A binder for this site on a pentapeptide repeat-containing protein from Cyanophyceae has to satisfy two kinds of surface at once. One helical stretch presents a row of carboxylates, while another presents lysines, an isoleucine and small residues that leave the backbone exposed. The problem is to pair with both kinds of charge and cover the nonpolar surface without burying polar groups that have no partner.

Nothing here is measured in a laboratory: every structure and every effect is a computed prediction.

The target sequence is: MNENTDQSRSFTVGDVGGDFKPIGSAMMSDNVQISGTVAESINQLPASPDPTKPGIKELLSQLIEAISTSSDLNDEDKAEALDQVKILAEVGNNPNDEAMKKKAKTAIKILKGTVSGLPNVAKLADSCSKLLPLITNLLGL

The starting design, a minibinder of 91 residues, is: QRRRIRRLLRRFYRGVLSDDDEDDDEDDEYDLMLFSYRYRLRRARRRGDPRRMRRIMRRLRRHLGKFLDPDDEEEFAEEFEKVAELLLRRQ

In the binder's second helix, L32, F35, S36 and Y39 lie against the target between T106 and T114, while R40 and R43 pair with target D77, E80 and D83. Its third helix directs R52, R55 and R59 toward target E76, D77 and E80, and rests H63 on target G117. A script chooses the substitutions, and each variant is built on the best design so far and compared with it.

The first variant is E22K+F35Q+R52H. Binder E22 has no lasting partner, F35 lies against target T106, K109 and I110, and R52 forms salt bridges with target E76, D77 and E80. Together the substitutions are predicted to make the design bind far worse, and no reliable pose emerges. Losing nonpolar surface and a positive charge at once is a plausible cause, though the effects cannot be separated.

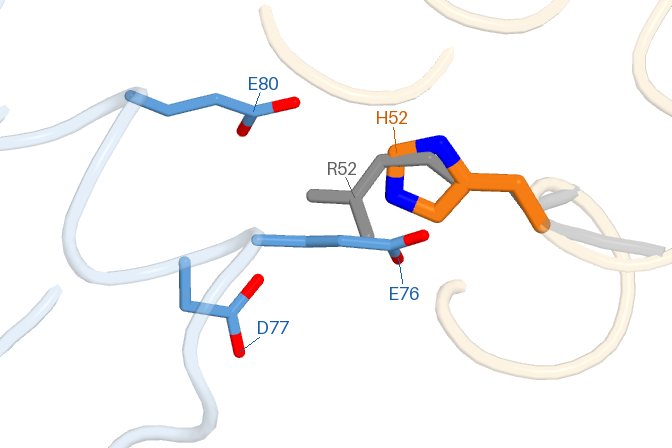
R52H near target E76, D77 and E80, with the variant laid onto the earlier pose, the old side chain gray, the new one orange and target residues blue. Each close-up shows one of several predicted models, with close polar atoms joined by dashes; the discussion ignores those that don't recur across predictions.

P50R changes a proline in the binder's third helix that makes no sustained contact with the target. It seems to leave predicted affinity intact. The arginine finds no partner either, which suggests that added positive charge does little unless it reaches a carboxylate. The starting design is retained.

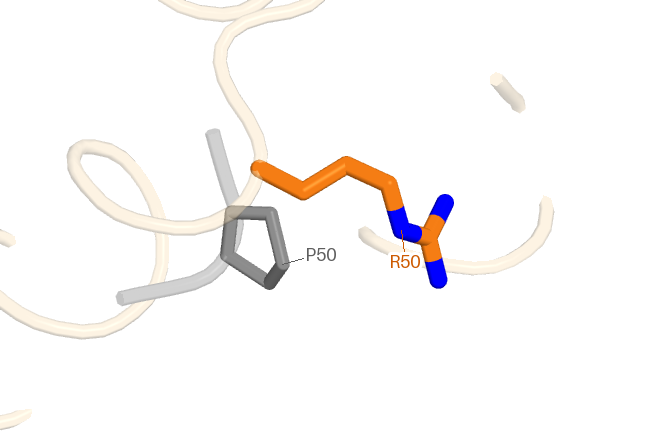
P50R, with no target residue close enough to be drawn.

E22W+M33A alters the unengaged loop glutamate and a second-helix methionine that grazes target G113 and S116. For modelled binding, the pair is harmful and is discarded. Neither new residue holds a contact. Alanine may be too short to cover this edge of the site, but the tryptophan could also be responsible.

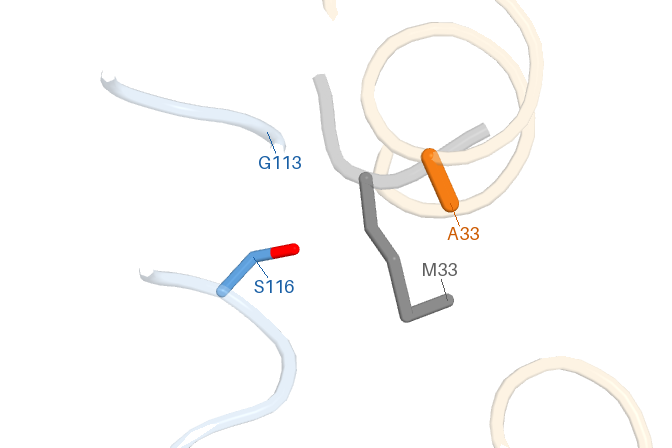
M33A beside target G113 and S116.

F35L+Y39R replaces two aromatic residues of the second helix: F35, against target T106, K109 and I110, and Y39, also against I110. This binder is expected to bind far less avidly than the starting design, which stays. It cannot be placed on the target with confidence. Removing both rings and putting a charge beside the target's isoleucine may spoil the fit, although neither change is isolated.

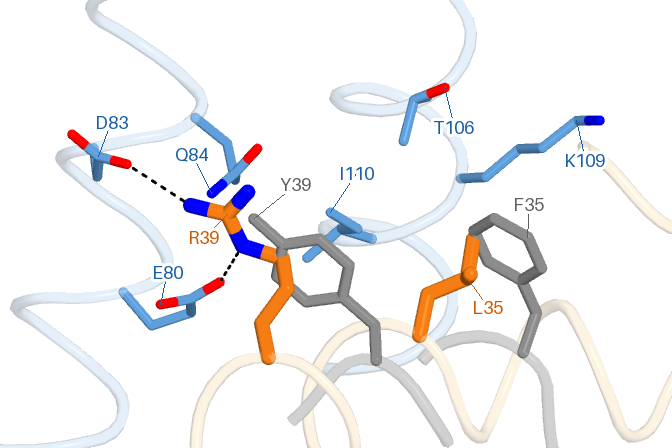
F35L+Y39R among target E80, D83, Q84, T106, K109 and I110.

M33L+L60Y changes the methionine that skims target G113 and S116, along with a third-helix leucine that has no regular target contact. In comparison to the starting design, the variant shows a gain in predicted affinity and becomes the best design so far. L33 now brushes target G117 as well, Y60 stays unengaged, and binder R59 settles against target D77. A small adjustment in helix packing could explain the gain, but it belongs to the pair.

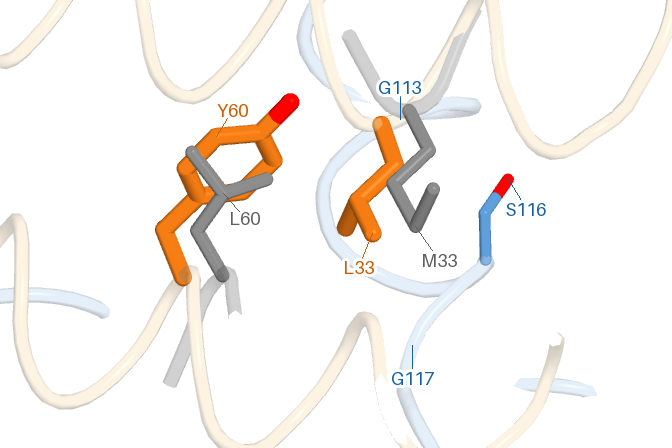
M33L+L60Y with target G113, S116 and G117.

L32H replaces a second-helix leucine that, in this design, leans on target K112. Computed target engagement improves, and the substitution is carried forward. H32 lies against both K109 and K112 of the target, and the pose shifts. Target K109 gains a backbone hydrogen bond from binder E26, plus packing and a salt bridge from binder D31. In exchange, binder F35 and S36 lose contacts with target I110, and R40 loses a hydrogen bond to target T114. Histidine, flat, polar and usually uncharged, may suit the space between two lysines better than leucine does.

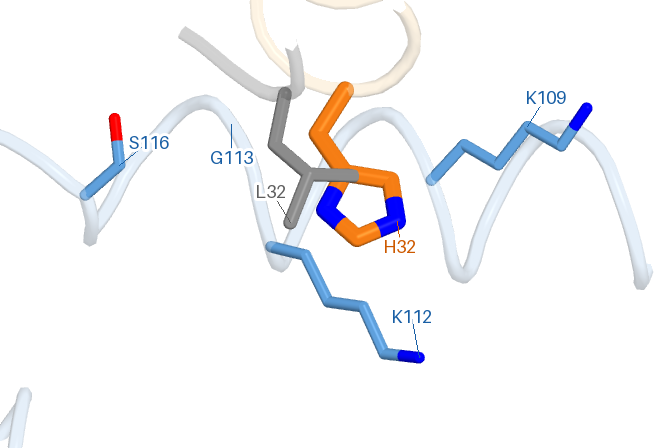
L32H beside target K109, K112, G113 and S116.

D25Y puts an aromatic ring in the binder's acidic loop, where the aspartate has no stable partner. It is predicted to make the design bind no differently and is not kept. Y25 rests on target K109 and binder L33 on target G113, while binder R52 loses its packing against target E76. These changes may simply offset one another.

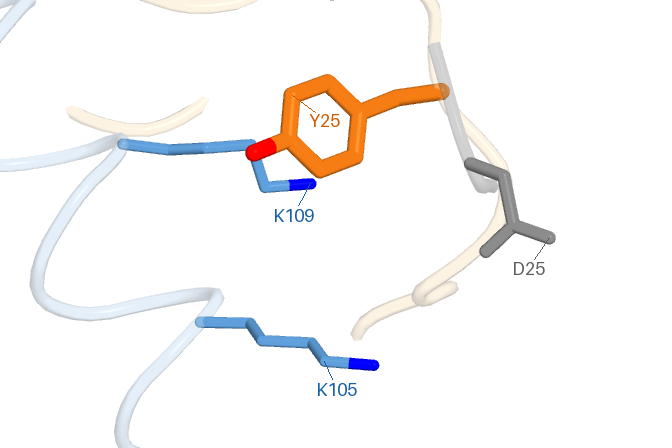
D25Y near target K105 and K109.

D24E+R90A lengthens a loop residue that has a backbone hydrogen bond to target K109 and trims an unengaged arginine in the fourth helix. The pair seems to leave modelled affinity about where it was, and is set aside. E24 only grazes the lysine, while binder F35 regains target I110. That particular hydrogen bond appears dispensable or easily compensated.

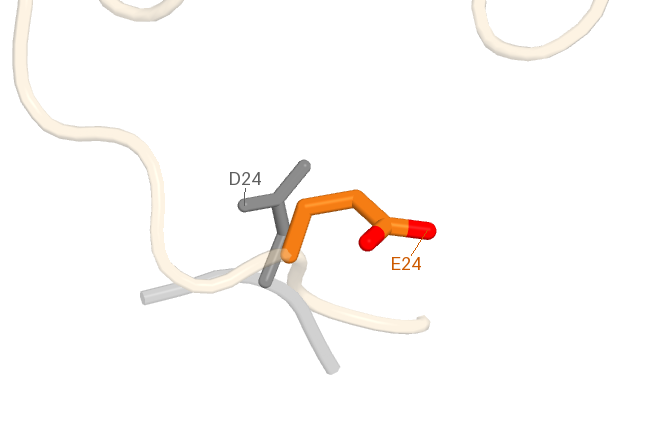
D24E, with no target residue near enough to show.

In S36A+R89N+Q91N, only the second-helix serine has target contacts, sitting against G113 and hydrogen bonding to T114; the other two residues lie at the binder's C-terminal end. For predicted binding, the combination is harmful and is dropped. A36 still covers target G113 but cannot make the hydrogen bond. The pose shifts, and binder E26 and D31 release target K109, while binder F35, R40 and H63 gain contacts with target I110, T114 and G117, respectively. The missing hydroxyl is the likeliest cause, though it is not tested alone.

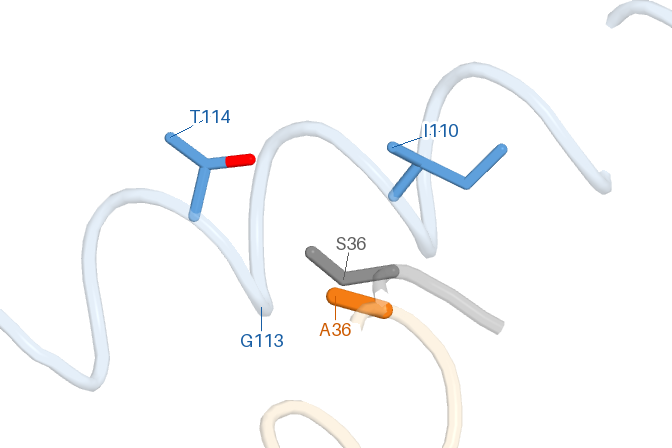
S36A beside target I110, G113 and T114.

F35E+Y39R puts charges in place of F35, which lies on target T106 and K109, and Y39, which now lies on target E80 and I110 and hydrogen bonds to D83. The binder is expected to bind far less avidly than the best design so far, and no dependable pose is found. As with F35L+Y39R, suspicion falls on the shared arginine, although the cost of stripping water from a glutamate may add to the loss.

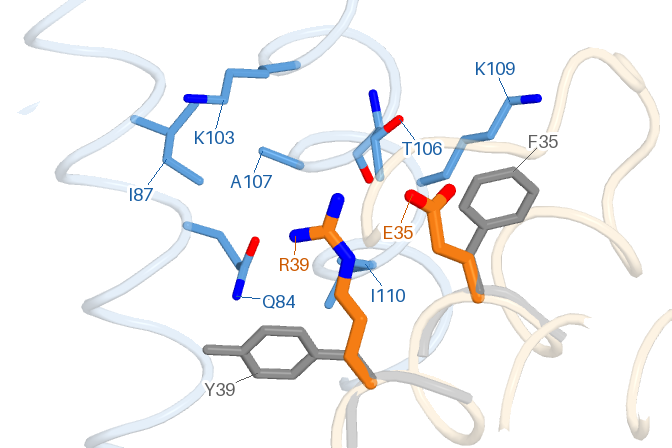
F35E+Y39R laid onto the earlier pose, with target residues including Q84, T106, K109 and I110.

R59Q neutralizes a third-helix arginine that forms a salt bridge with target D77. Compared with the best design so far, the variant shows a large loss of predicted affinity and is rejected. It has no trustworthy pose to inspect. Weaker attraction to the acidic surface may contribute, but one lost contact does not by itself explain so large an effect.

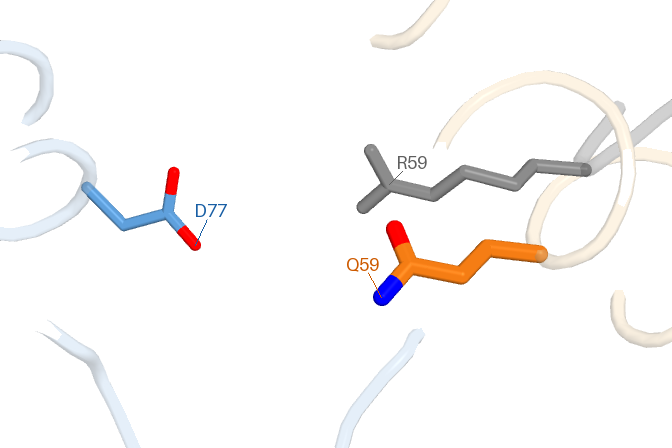
R59Q next to target D77.

D24E+Y30P+Q91N changes the loop aspartate whose backbone bonds to target K109, and two residues without lasting contacts, one in the second helix and one at the C-terminus. Modelled target engagement is greatly reduced, and the variant is discarded. None of the new residues engages the target. In a shifted pose, binder E26 and D31 lose target K109, although F35 regains target I110 and R52 and R55 add salt bridges. Since D24E is tolerated earlier, proline is the natural suspect: it lacks an amide hydrogen and may distort the helix that carries much of the interface.

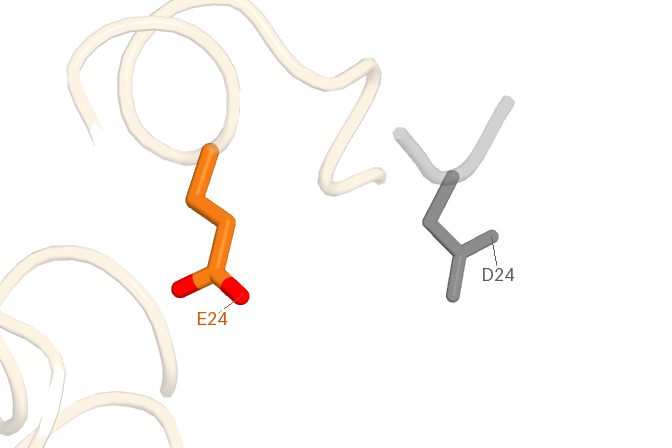
D24E, with the old binder laid onto the new pose and no target residue close enough to be drawn.

Y39H alone replaces the tyrosine that spans target E80 and I110 and hydrogen bonds to D83. It is predicted to make the design bind far worse, so tyrosine stays. H39 retains only target I110, and binder E26 and D31 again let go of target K109. The smaller ring probably cannot reach from the isoleucine to the acidic residues.

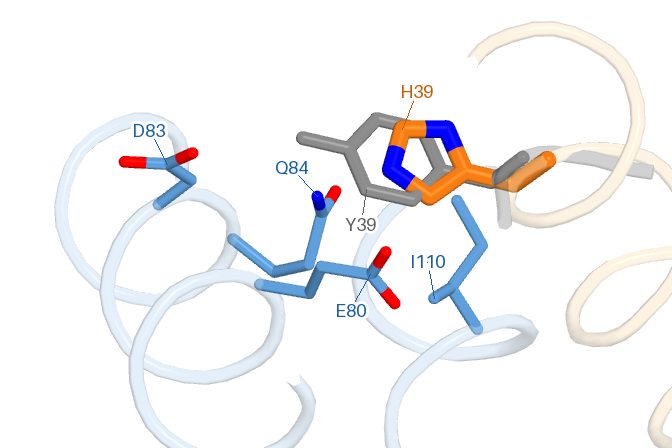
Y39H among target E80, D83, Q84 and I110.

D31V+R59D+K66H replaces D31, which lies against target K109 and pairs with its charge, R59, which pairs with target D77, and the unengaged third-helix K66. The combination seems to leave computed affinity intact and is not adopted. V31 only brushes the lysine, binder E26 loses its bond there, and D59 and H66 have no partners, while binder R52 gains a salt bridge to target E80. That bridge may compensate, but the contacts do not explain why charge reversal is tolerated here when R59Q is so costly. Arginine at 59 is evidently not required in every context.

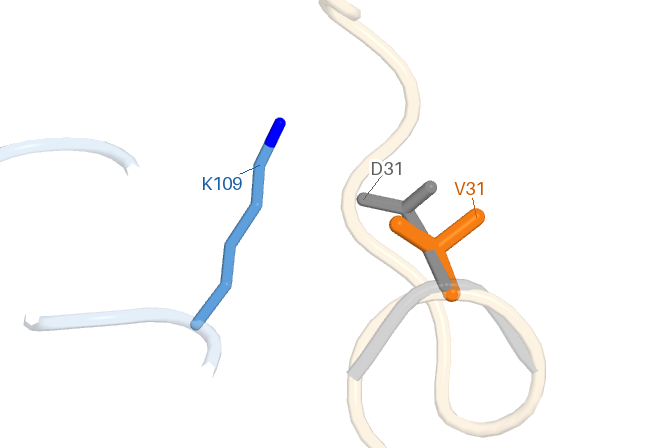
D31V next to target K109.

Y39F removes just the hydroxyl from the tyrosine that rests on target E80 and I110 and bonds to D83. For predicted binding the change is harmful, though less so than Y39H, and it is not kept. F39 preserves the ring contacts but loses the hydrogen bond, and binder R43 no longer lies against target E80. The two single substitutions suggest that the ring and the hydroxyl each contribute.

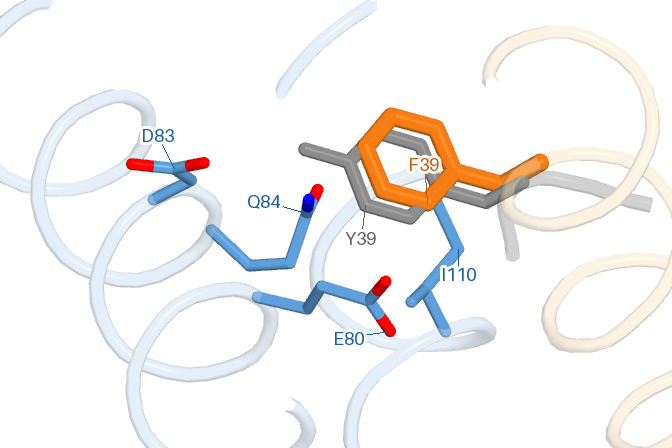
Y39F among target E80, D83, Q84 and I110.

Y39M+R40D replaces that same tyrosine and its neighbor R40, which leans on target E80. This binder is expected to bind far less avidly than the best design so far, and it has no credible pose. Methionine offers neither ring nor hydroxyl, and aspartate would bring a negative charge toward target D77 and E80. Either could account for the loss.

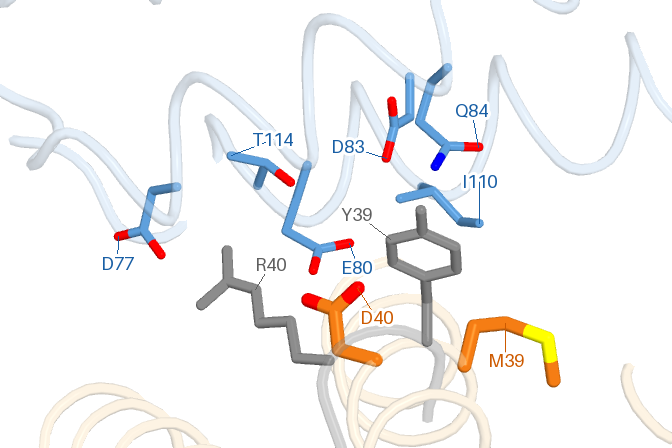
Y39M+R40D with target D77, E80, D83, Q84, I110 and T114.

R3E+D25Y+F35L changes two unengaged residues, in the first helix and the acidic loop, and the phenylalanine lying on target T106 and K109. In comparison to the best design so far, the variant shows a gain in predicted affinity and is adopted. E3 makes no stable contact, Y25 forms a backbone hydrogen bond to target K109, and L35 lies against that lysine, which binder E26 and D31 release. Binder Y39 now also presses against target D83. The smaller leucine may let Y39 seat more closely, but D25Y alone is neutral and the other two are not isolated, so no single substitution earns the credit.

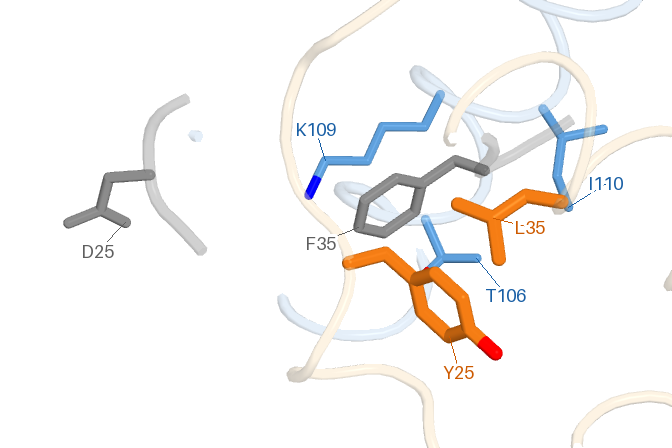
D25Y+F35L with target T106, K109 and I110.

The best design overall carries R3E+D25Y+L32H+M33L+F35L+L60Y. It is predicted to bind far better than the starting design, and its interface is modelled with confidence.

Its sequence is: QRERIRRLLRRFYRGVLSDDDEDDYEDDEYDHLLLSYRYRLRRARRRGDPRRMRRIMRRYRRHLGKFLDPDDEEEFAEEFEKVAELLLRRQ

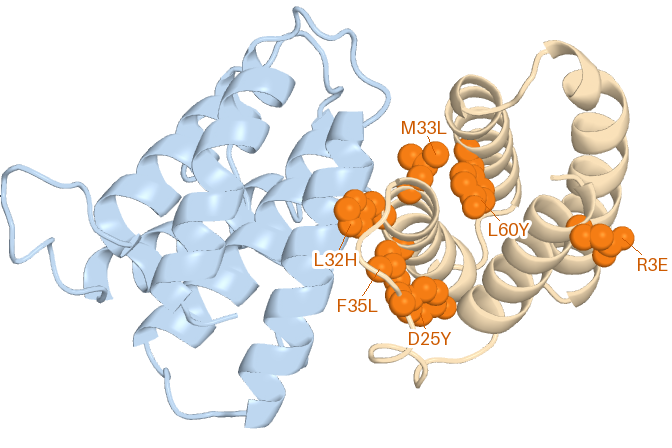
The whole final complex, with the target pale blue, the binder pale orange and side chains that differ from the start as orange spheres.

The predictions favor a binder whose second helix joins the target's two surfaces through a tyrosine at 39, its ring on target E80 and I110 and its hydroxyl bonded to D83. Toward target K109 and K112, they prefer histidine to leucine at binder position 32 and accept a nonpolar leucine or phenylalanine at 35. Serine at 36, small enough for target G113 and able to bond to T114, and leucine at 33 also appear suitable, on the evidence of combined substitutions. The binder's loop adds salt bridges from D23 and D27 to target K102 and K112, while target K109 can be held in more than one way.

Along the acidic surface, the favored design keeps arginines at 40, 43, 52, 55 and 59, facing target D30, E76, D77, E80 and D83, although the need for each is not established. The predictions argue against replacing binder Y39, even with phenylalanine, and against glutamine at 59. With less certainty, because these changes come in combinations, they also disfavor polar or charged residues at 35, alanine at 33 or 36, aspartate at 40, histidine at 52 and proline at 30.